Side-chain changes in an antibody Fv modelled against ribosomal protein uL14m

The starting design is an antibody Fv that sits with its heavy and light chain loops across several strands and adjoining loops of the target, large ribosomal subunit protein uL14m from Protostomia. All structures and binding changes here are computed predictions, not measurements.

Target sequence: MKLTRLRVVDNSTLGKQAMLDGKPPRCIQVYSKTGVGTIGDKVLVAIKGVKKKAVIVGVKGKKPTPMVPRFDSNNIVLIDDNGNPLGSRVLVPIPSVLRGRGEYNKLMSLCSRFV

Starting design: VH: EVQLQQSGPELVKPGASVKMSCKASGYNFGFSEMHWVKQKPGQGLEWIGYIFASKDMIKYNEKFKGKATLTSDKSSSTAYMELSSLTSEDSAVYYCARDDTLDYWGQGTLVTVSA VL: DIVMTQSPATLSVTPGDRVSLSCRASQSIENMLHWYRQKSHESPRLLIKYASELQSGIPSRFSGSGSGSDFTLSINSVEPEDVGVYYCQNSYILTRTFGSGTKLEIK

This is the structural model for those sequences.
């Protein structure tokens, strides 16, 4: 499992406080057979001494690819144990590929911009 | 509401295999880990492993690799555990439990291995 | 593996007593410690998650404290239905480990 730090891009109290304190979440587990997370994958993160689930909504890209958004950080949205977002808004544009996935309908309702 | 309904008790002979089920309801099965826990009569709790159903991602306690096999059927929201090469040491109640905090538990499946 | 040590092994009390159950981890586990109660012939039930967070539906007489390696579950006024075995569990590393339990009895 990578020890890559993640950026919380929602307005949850937990995520905002972690980012303001300069202590971004760390990835504990990527829910993927390969251990490599992609857009829409779930992760388990350690944040402020507890575990929370999150959804990957941006993955740092190294290679520009036409028509594919490029992110400068690994962006996550925190969710509760039932899959509901912890916050009420997502503060950055979200990959449009997620809009067709019914499992993310509630997350998509918190997003205003898509790429 | 979250419910985990486990299959009924099993009386099996040494050397055989047994497969038990845990049917989940009241939440998104694909967003959650399903854990399995062993409890021998009059003893404490021992963690076996988990499956994350949407990715068929499985993690085992090293002590149970080769003994337990975890599978799931996302369409029926059911997790399964198979125990192989049964011995008297495998006689126990086996629980399924939801997610990282084990916040909801099934009622348990009693396995009795009797020569 | 992380060893979880619970004490006492058995605790006999009178209804209304304030009681404390101890759980110690063999290394720091931050706040990734959970408490369960198992009544006779029942499955375990989550009481406290992340050392101090009360699970929904659990009476407020239960509370948890501690962090790092030393943790305490408190019941501020024991009721007869609190009889059972209490387990702590670490979720800091992949392999989850439980303590051996504290049996709570009524005198």
């Amino acid at each position: 499992m990578k020890l890559t730090r993640l950026r919380v891009v929602d307005n949850s109290t937990l995520g905002k406080q972690a980012m303001l304190d300069g202590k971004p979440p760390r990835c504990i587990q990527v829910y993927s057979k390969t251990g490599v997370g992609t857009i829409g994958d779930k992760v388990l993160v350690a944040i402020k001494g507890v575990k929370k689930k999150a959804v990957i909504v941006g993955v740092k890209g190294k290679k520009p690819t036409p028509m594919v958004p490029r992110f400068d950080s690994n962006n996550i949205v925190l969710i509760d144990d039932n899959g509901n977002p912890l916050g009420s808004r997502v503060l950055v544009p979200i990959p449009s590929v997620l809009r067709g996935r019914g499992e993310y309908n509630k997350l998509m309702s918190l997003c205003s911009r898509f790429v | 509401e979250v419910q985990l309904q486990q299959s009924g008790p099993e009386l099996v002979k040494p050397g055989a295999s047994v497969k038990m089920s845990c049917k989940a309801s009241g939440y998104n099965f694909g967003f959650s880990e399903m854990h399995w826990v062993k409890q021998k009569p009059g003893q404490g709790l021992e963690w076996i492993g988990y499956i994350f159903a949407s990715k068929d991602m499985i993690k085992y306690n090293e002590k149970f690799k080769g003994k337990a096999t975890l599978t799931s059927d996302k369409s029926s929201s059911t997790a399964y555990m198979e125990l192989s090469s049964l011995t008297s040491e495998d006689s126990a109640v086996y629980y399924c439990a939801r997610d990282d905090t084990l916040d909801y538990w099934g009622q348990g499946t009693l396995v009795t291995v009797s020569a | 593996d992380i060893v979880m040590t619970q004490s006492p092994a058995t605790l006999s009390v009178t209804p209304g007593d304030r009681v404390s159950l101890s759980c110690r981890a063999s290394q720091s586990i931050e706040n990734m410690l959970h408490w369960y109660r198992q009544k006779s012939h029942e499955s375990p039930r989550l009481l406290i998650k992340y050392a101090s967070e009360l699970q929904s539906g659990i009476p407020s007489r239960f509370s948890g404290s501690g962090s790092g390696s030393d943790f305490t579950l408190s019941i501020n006024s024991v009721e007869p239905e609190d009889v059972g075995v209490y387990y702590c569990q670490n979720s800091y590393i992949l392999t989850r480990t439980f303590g051996s339990g504290t049996k709570l009895e009524i005198k």

Binder residues carry H: or L: for the heavy or light chain, target residues have no prefix, and numbering is sequential along each chain.

Initially, H:F31 lies against K42 and I79, while H:E33, H:F52 and H:M57 gather around Y31. L:M32 and L:Y50 cover V50 and K51. Salt bridges join H:K55 to D41, H:D99 to K53, H:D100 to K51 and L:E30 to R26. Each variant is built on the best design so far, called the parent sequence.

1. H:S32L replaces a CDR-H1 serine that only grazes K53 and D81. Once it is in the sequence, predicted affinity is higher, and the substitution is kept. The leucine rests on N82 and G83, and the pose shifts: H:Y27 reaches N82 and H:N28 hydrogen bonds to that loop's backbone, while hydrogen bonds to K53 and Y31 are lost. Engaging this loop probably outweighs the losses.

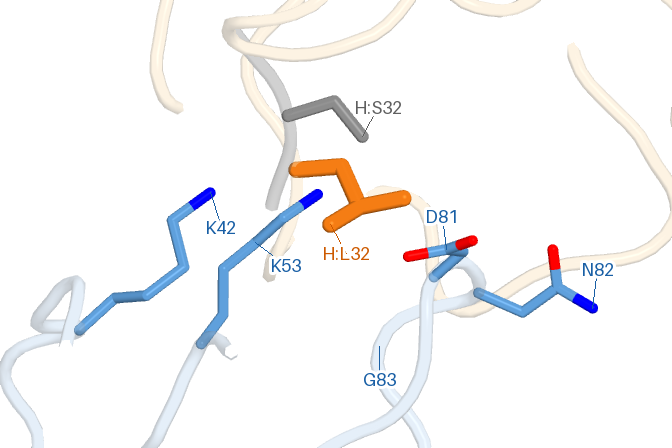
H:S32L near K53, D81, N82 and G83, with the old side chain gray, the new one orange and target residues blue. Only one of the repeated predictions is pictured each time, with dashes for its possible hydrogen bonds; the text goes by what most predictions agree on, which may be fewer bonds.

2. L:N31D changes a CDR-L1 asparagine in marginal contact with K51. The modelled interface is likely better than that of the parent sequence, so the aspartate carries forward. It forms a salt bridge with K51, and adding a complementary charge with almost no change in size plausibly explains the gain.

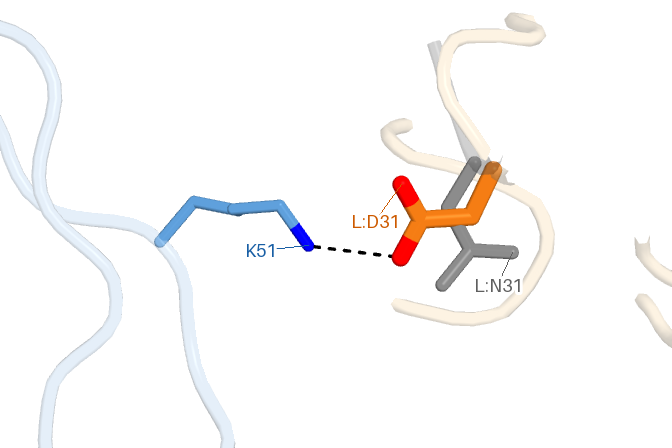
L:N31D beside target K51.

3. H:K55P and H:D99E come together. The CDR-H2 lysine pairs with D41, and the CDR-H3 aspartate with both K42 and K53. With the parent sequence as the baseline, the pair sharply lowers predicted affinity and is dropped. In a shifted pose, proline lies against Y31, S32 and K33, while glutamate keeps the K53 bridge but sits close to negatively charged D81. Lost charge pairing and new repulsion may both matter, and neither substitution can be blamed alone.

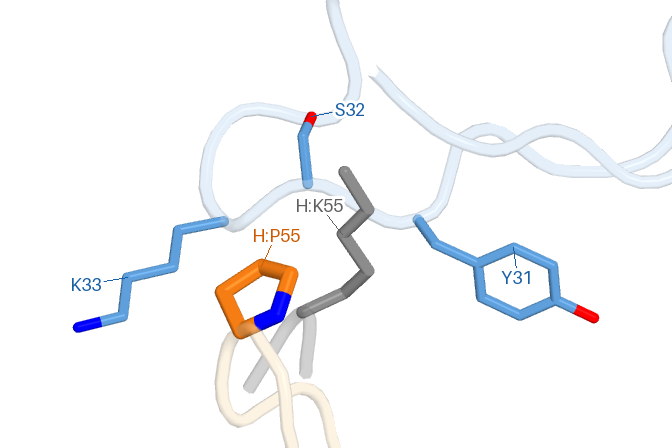
H:K55P with target Y31, S32 and K33.

4. H:F52D removes a CDR-H2 ring lying against Y31 and K42, and L:S52K changes a CDR-L2 serine with no stable target contact. With both in place, computed affinity is lower, and neither is kept. The aspartate still touches Y31 and pairs with K42, while the lysine finds no partner. The pose moves, however, and H:Y27 and H:N28 lose their hold on the N82 loop, which may cost more than the salt bridge returns.

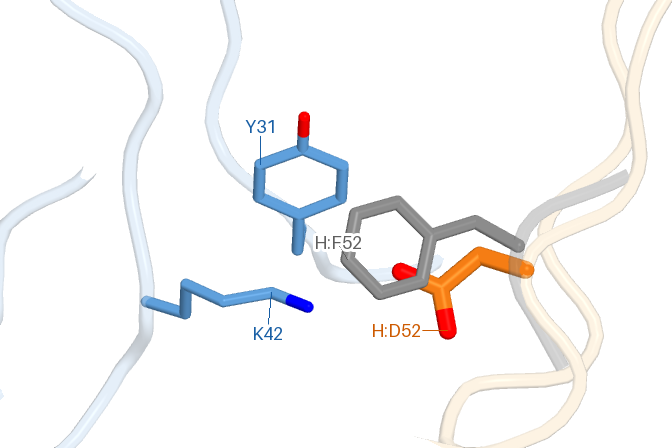
H:F52D with target Y31 and K42.

5. H:S54R enlarges a CDR-H2 serine that touches E103 and makes a backbone hydrogen bond to R101. The predicted interface is far worse than that of the parent sequence, so serine stays. No reliable pose emerges, but a bulky positive side chain may be hard to fit beside R101.

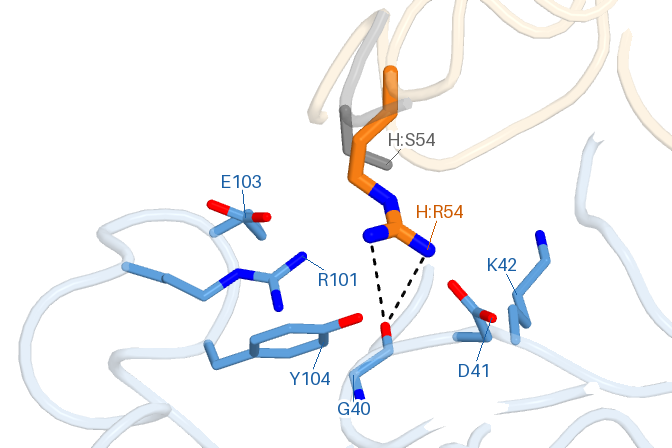
H:S54R among target D41, K42, R101, E103 and Y104.

6. H:D100Y replaces a CDR-H3 aspartate hydrogen bonded to Y31. Relative to the parent sequence, it lowers expected affinity and is discarded. Tyrosine reaches L44, but the salt bridges from H:E33 to K42 and from L:K49 to D81 disappear. The added hydrophobic contact apparently does not repay the disturbed polar network.

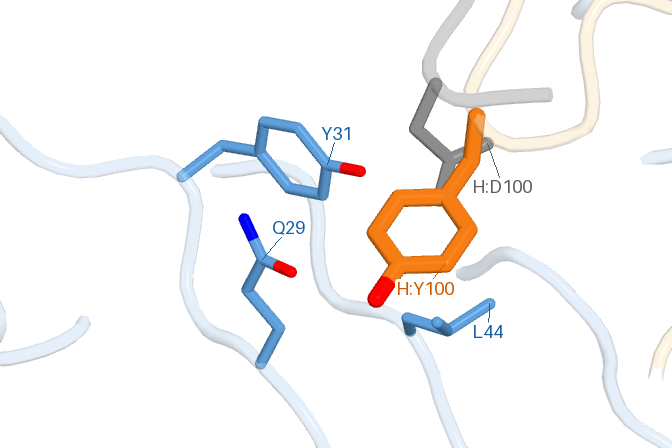
H:D100Y with target Q29, Y31 and L44.

7. H:E33F swaps out the CDR-H1 glutamate that pairs with K42. Once phenylalanine is there, predicted affinity is much lower, and the parent sequence stands. The ring makes no lasting target contact, and the shifted pose pulls H:Y27 and H:N28 off the N82 loop. Both the missing charge and the displacement probably contribute.

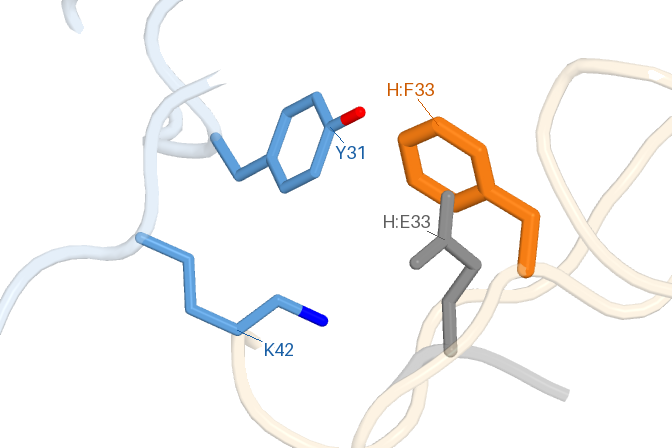
H:E33F near target Y31 and K42.

8. H:F31M changes the CDR-H1 ring touching K42, V55, I79 and Y104, alongside L:S52T at a serine with no regular target partner. The modelled interface is likely better than that of the parent sequence, and both carry forward. Methionine lies against the helical residues E103 and Y104, and its backbone hydrogen bonds to K42. Threonine makes no steady contact. A flexible side chain may fit here better than a rigid ring, although no variant separates the two substitutions.

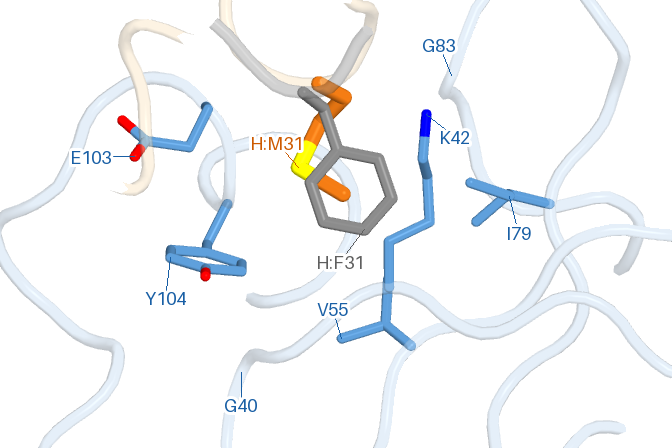
H:F31M among target K42, V55, I79, E103 and Y104.

9. H:F52D now appears alone, again removing the ring against Y31 and K42. Taking the updated parent sequence as the baseline, it greatly lowers predicted affinity and is not kept. The variant cannot be placed with confidence. Together with variant 4, this suggests that aromatic packing is worth more here than a charge aimed at K42.

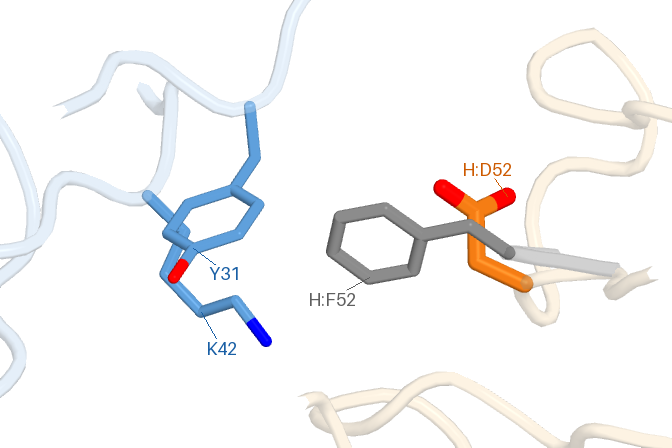
H:F52D beside target Y31 and K42.

10. L:M32F replaces a CDR-L1 methionine nestled against Q29 and L44. With it in the sequence, computed affinity is far lower, so methionine remains. The ring touches I28 instead, and heavy chain contacts with R101, D41 and Y31 are lost. A rigid side chain here may upset the seating of both chains.

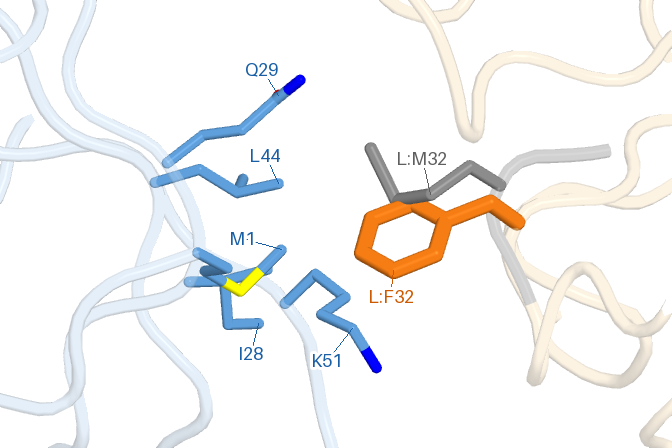
L:M32F with target I28, Q29, L44 and K51.

11. H:G30A adds a methyl group to a CDR-H1 glycine that skims E103, and L:Q55Y changes a CDR-L2 glutamine without stable target contact. The predicted interface is likely worse than that of the parent sequence, and both are dropped. Alanine now rests against E103, while tyrosine stays unengaged. These contacts do not explain the decline.

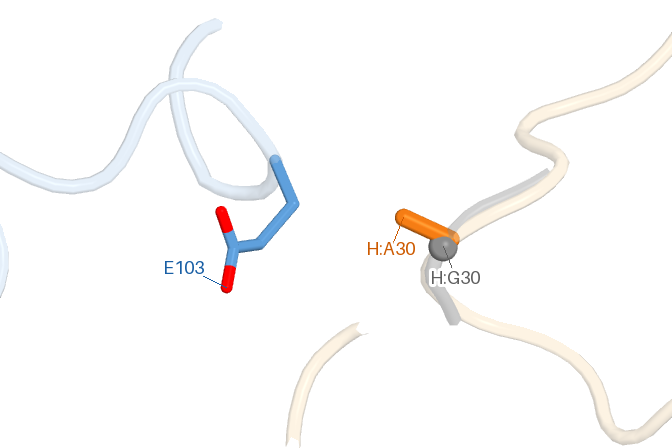
H:G30A beside target E103.

12. H:G30A is tried by itself at that same glycine near E103. Against the parent sequence, it lowers predicted affinity steeply, and glycine stays. Alanine hardly reaches E103, and L:E53 loses its hydrogen bond to the K51 backbone. Local contacts say little, but both alanine variants fit the idea that this loop needs glycine's backbone freedom.

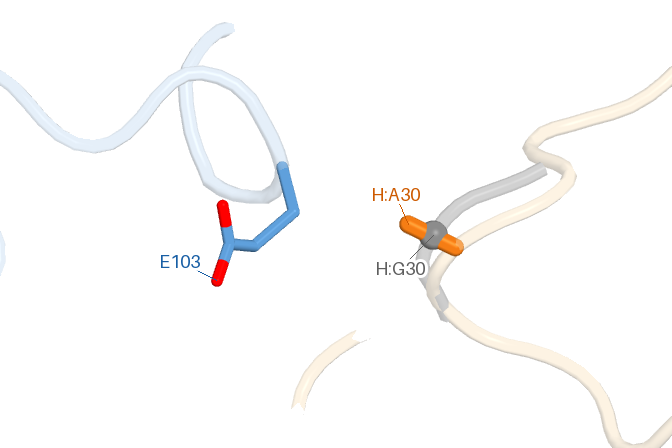
H:G30A with target E103.

13. H:R98K alters a CDR-H3 arginine that hydrogen bonds to N82 and the D81 backbone, and L:Q55Y again changes the unengaged glutamine. Once both are present, expected affinity is much lower, and neither is retained. The pose shifts, and neither new residue holds a target contact. Lysine probably cannot reproduce arginine's spread of hydrogen bond donors, though its effect is not isolated.

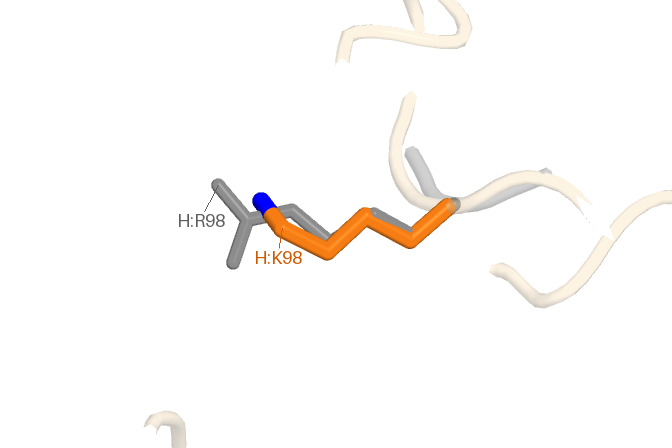
H:R98K, with no target residue near enough to be drawn.

14. L:Y92K replaces a CDR-L3 tyrosine that only brushes Q29. The computed interface is far worse than that of the parent sequence, so tyrosine is retained. There is no dependable pose, and such a faint original contact does not account for the loss. The ring might help shape the binder's own loops.

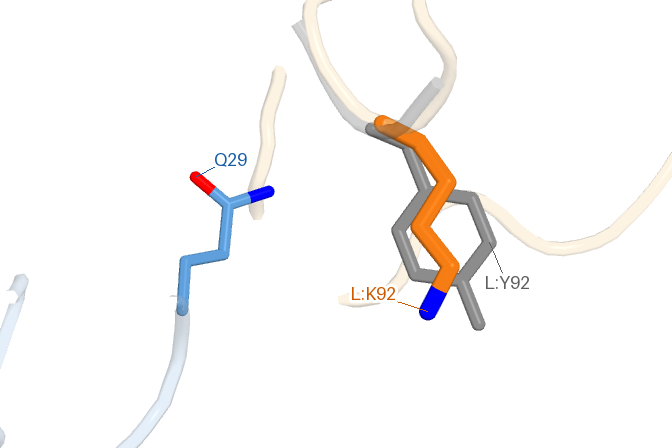
L:Y92K near target Q29.

15. H:D99Q neutralizes the aspartate bridging K42 and K53. With the parent sequence as the baseline, it strongly lowers predicted affinity and is set aside. The pose is too uncertain to read, but an amide cannot form salt bridges. Since the glutamate in variant 3 loses K42, length may matter as well as charge.

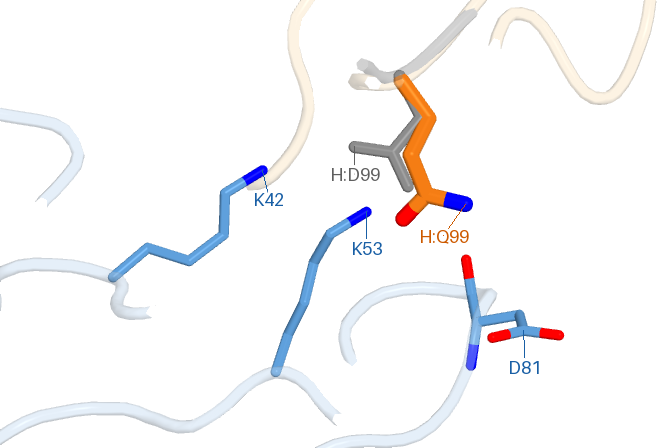
H:D99Q with target K42, K53 and D81.

16. H:R98A truncates the arginine that reaches D81 and N82. Once alanine is in the sequence, predicted affinity is far lower, and arginine stays. No trustworthy pose results. As in variant 13, losing arginine's hydrogen bonds to this loop is the likely cause.

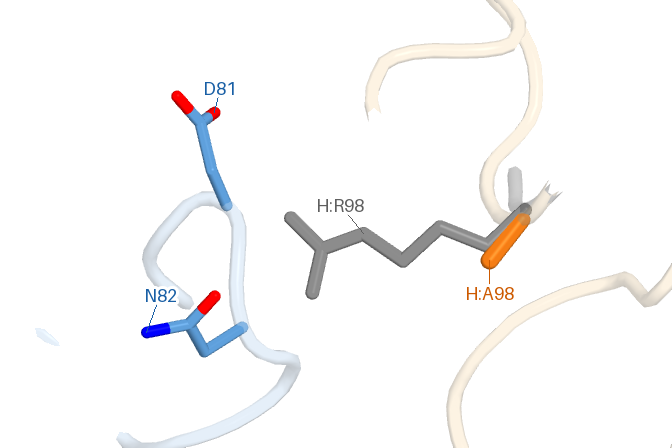
H:R98A with target D81 and N82.

The best design overall is variant 8, which carries H:F31M, H:S32L, L:N31D and L:S52T. It is predicted to bind far better than the starting design, with a confidently modelled interface.

Final design: VH: EVQLQQSGPELVKPGASVKMSCKASGYNFGMLEMHWVKQKPGQGLEWIGYIFASKDMIKYNEKFKGKATLTSDKSSSTAYMELSSLTSEDSAVYYCARDDTLDYWGQGTLVTVSA VL: DIVMTQSPATLSVTPGDRVSLSCRASQSIEDMLHWYRQKSHESPRLLIKYATELQSGIPSRFSGSGSGSDFTLSINSVEPEDVGVYYCQNSYILTRTFGSGTKLEIK

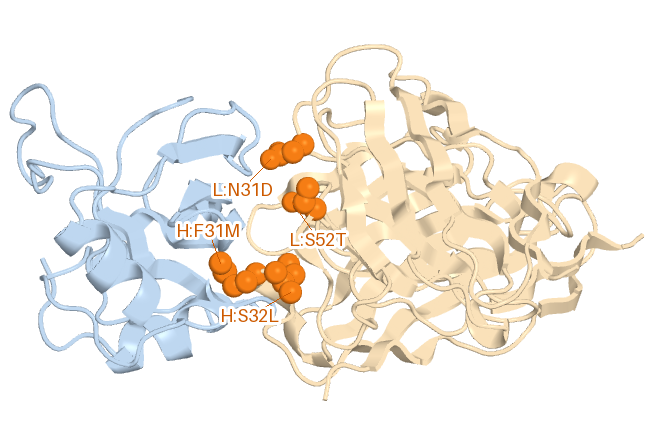
The final complex, with the target pale blue, the binder pale orange and side chains that differ from the start as orange spheres.

Against this target, the predictions favor well-placed complementary charges: short acidic side chains at H:99 and H:100 facing the K42 and K53 patch, an aspartate at L:31 for K51, and a lysine at H:55 for D41. They also favor holding the loop from D81 to G83 with leucine at H:32, arginine at H:98 and the contacts of H:Y27 and H:N28.

For packing, the preference is for an aromatic ring at H:52 against Y31, methionine at L:32 against Q29 and L44, and possibly methionine at H:31 against E103 and Y104. The predictions disfavor adding bulk at H:30 or H:54, trading the acids at H:33 or H:100 for aromatic rings, and putting aspartate at H:52 or lysine at L:92. A new local contact is generally a poor trade when it breaks the salt bridges or loop contacts around it.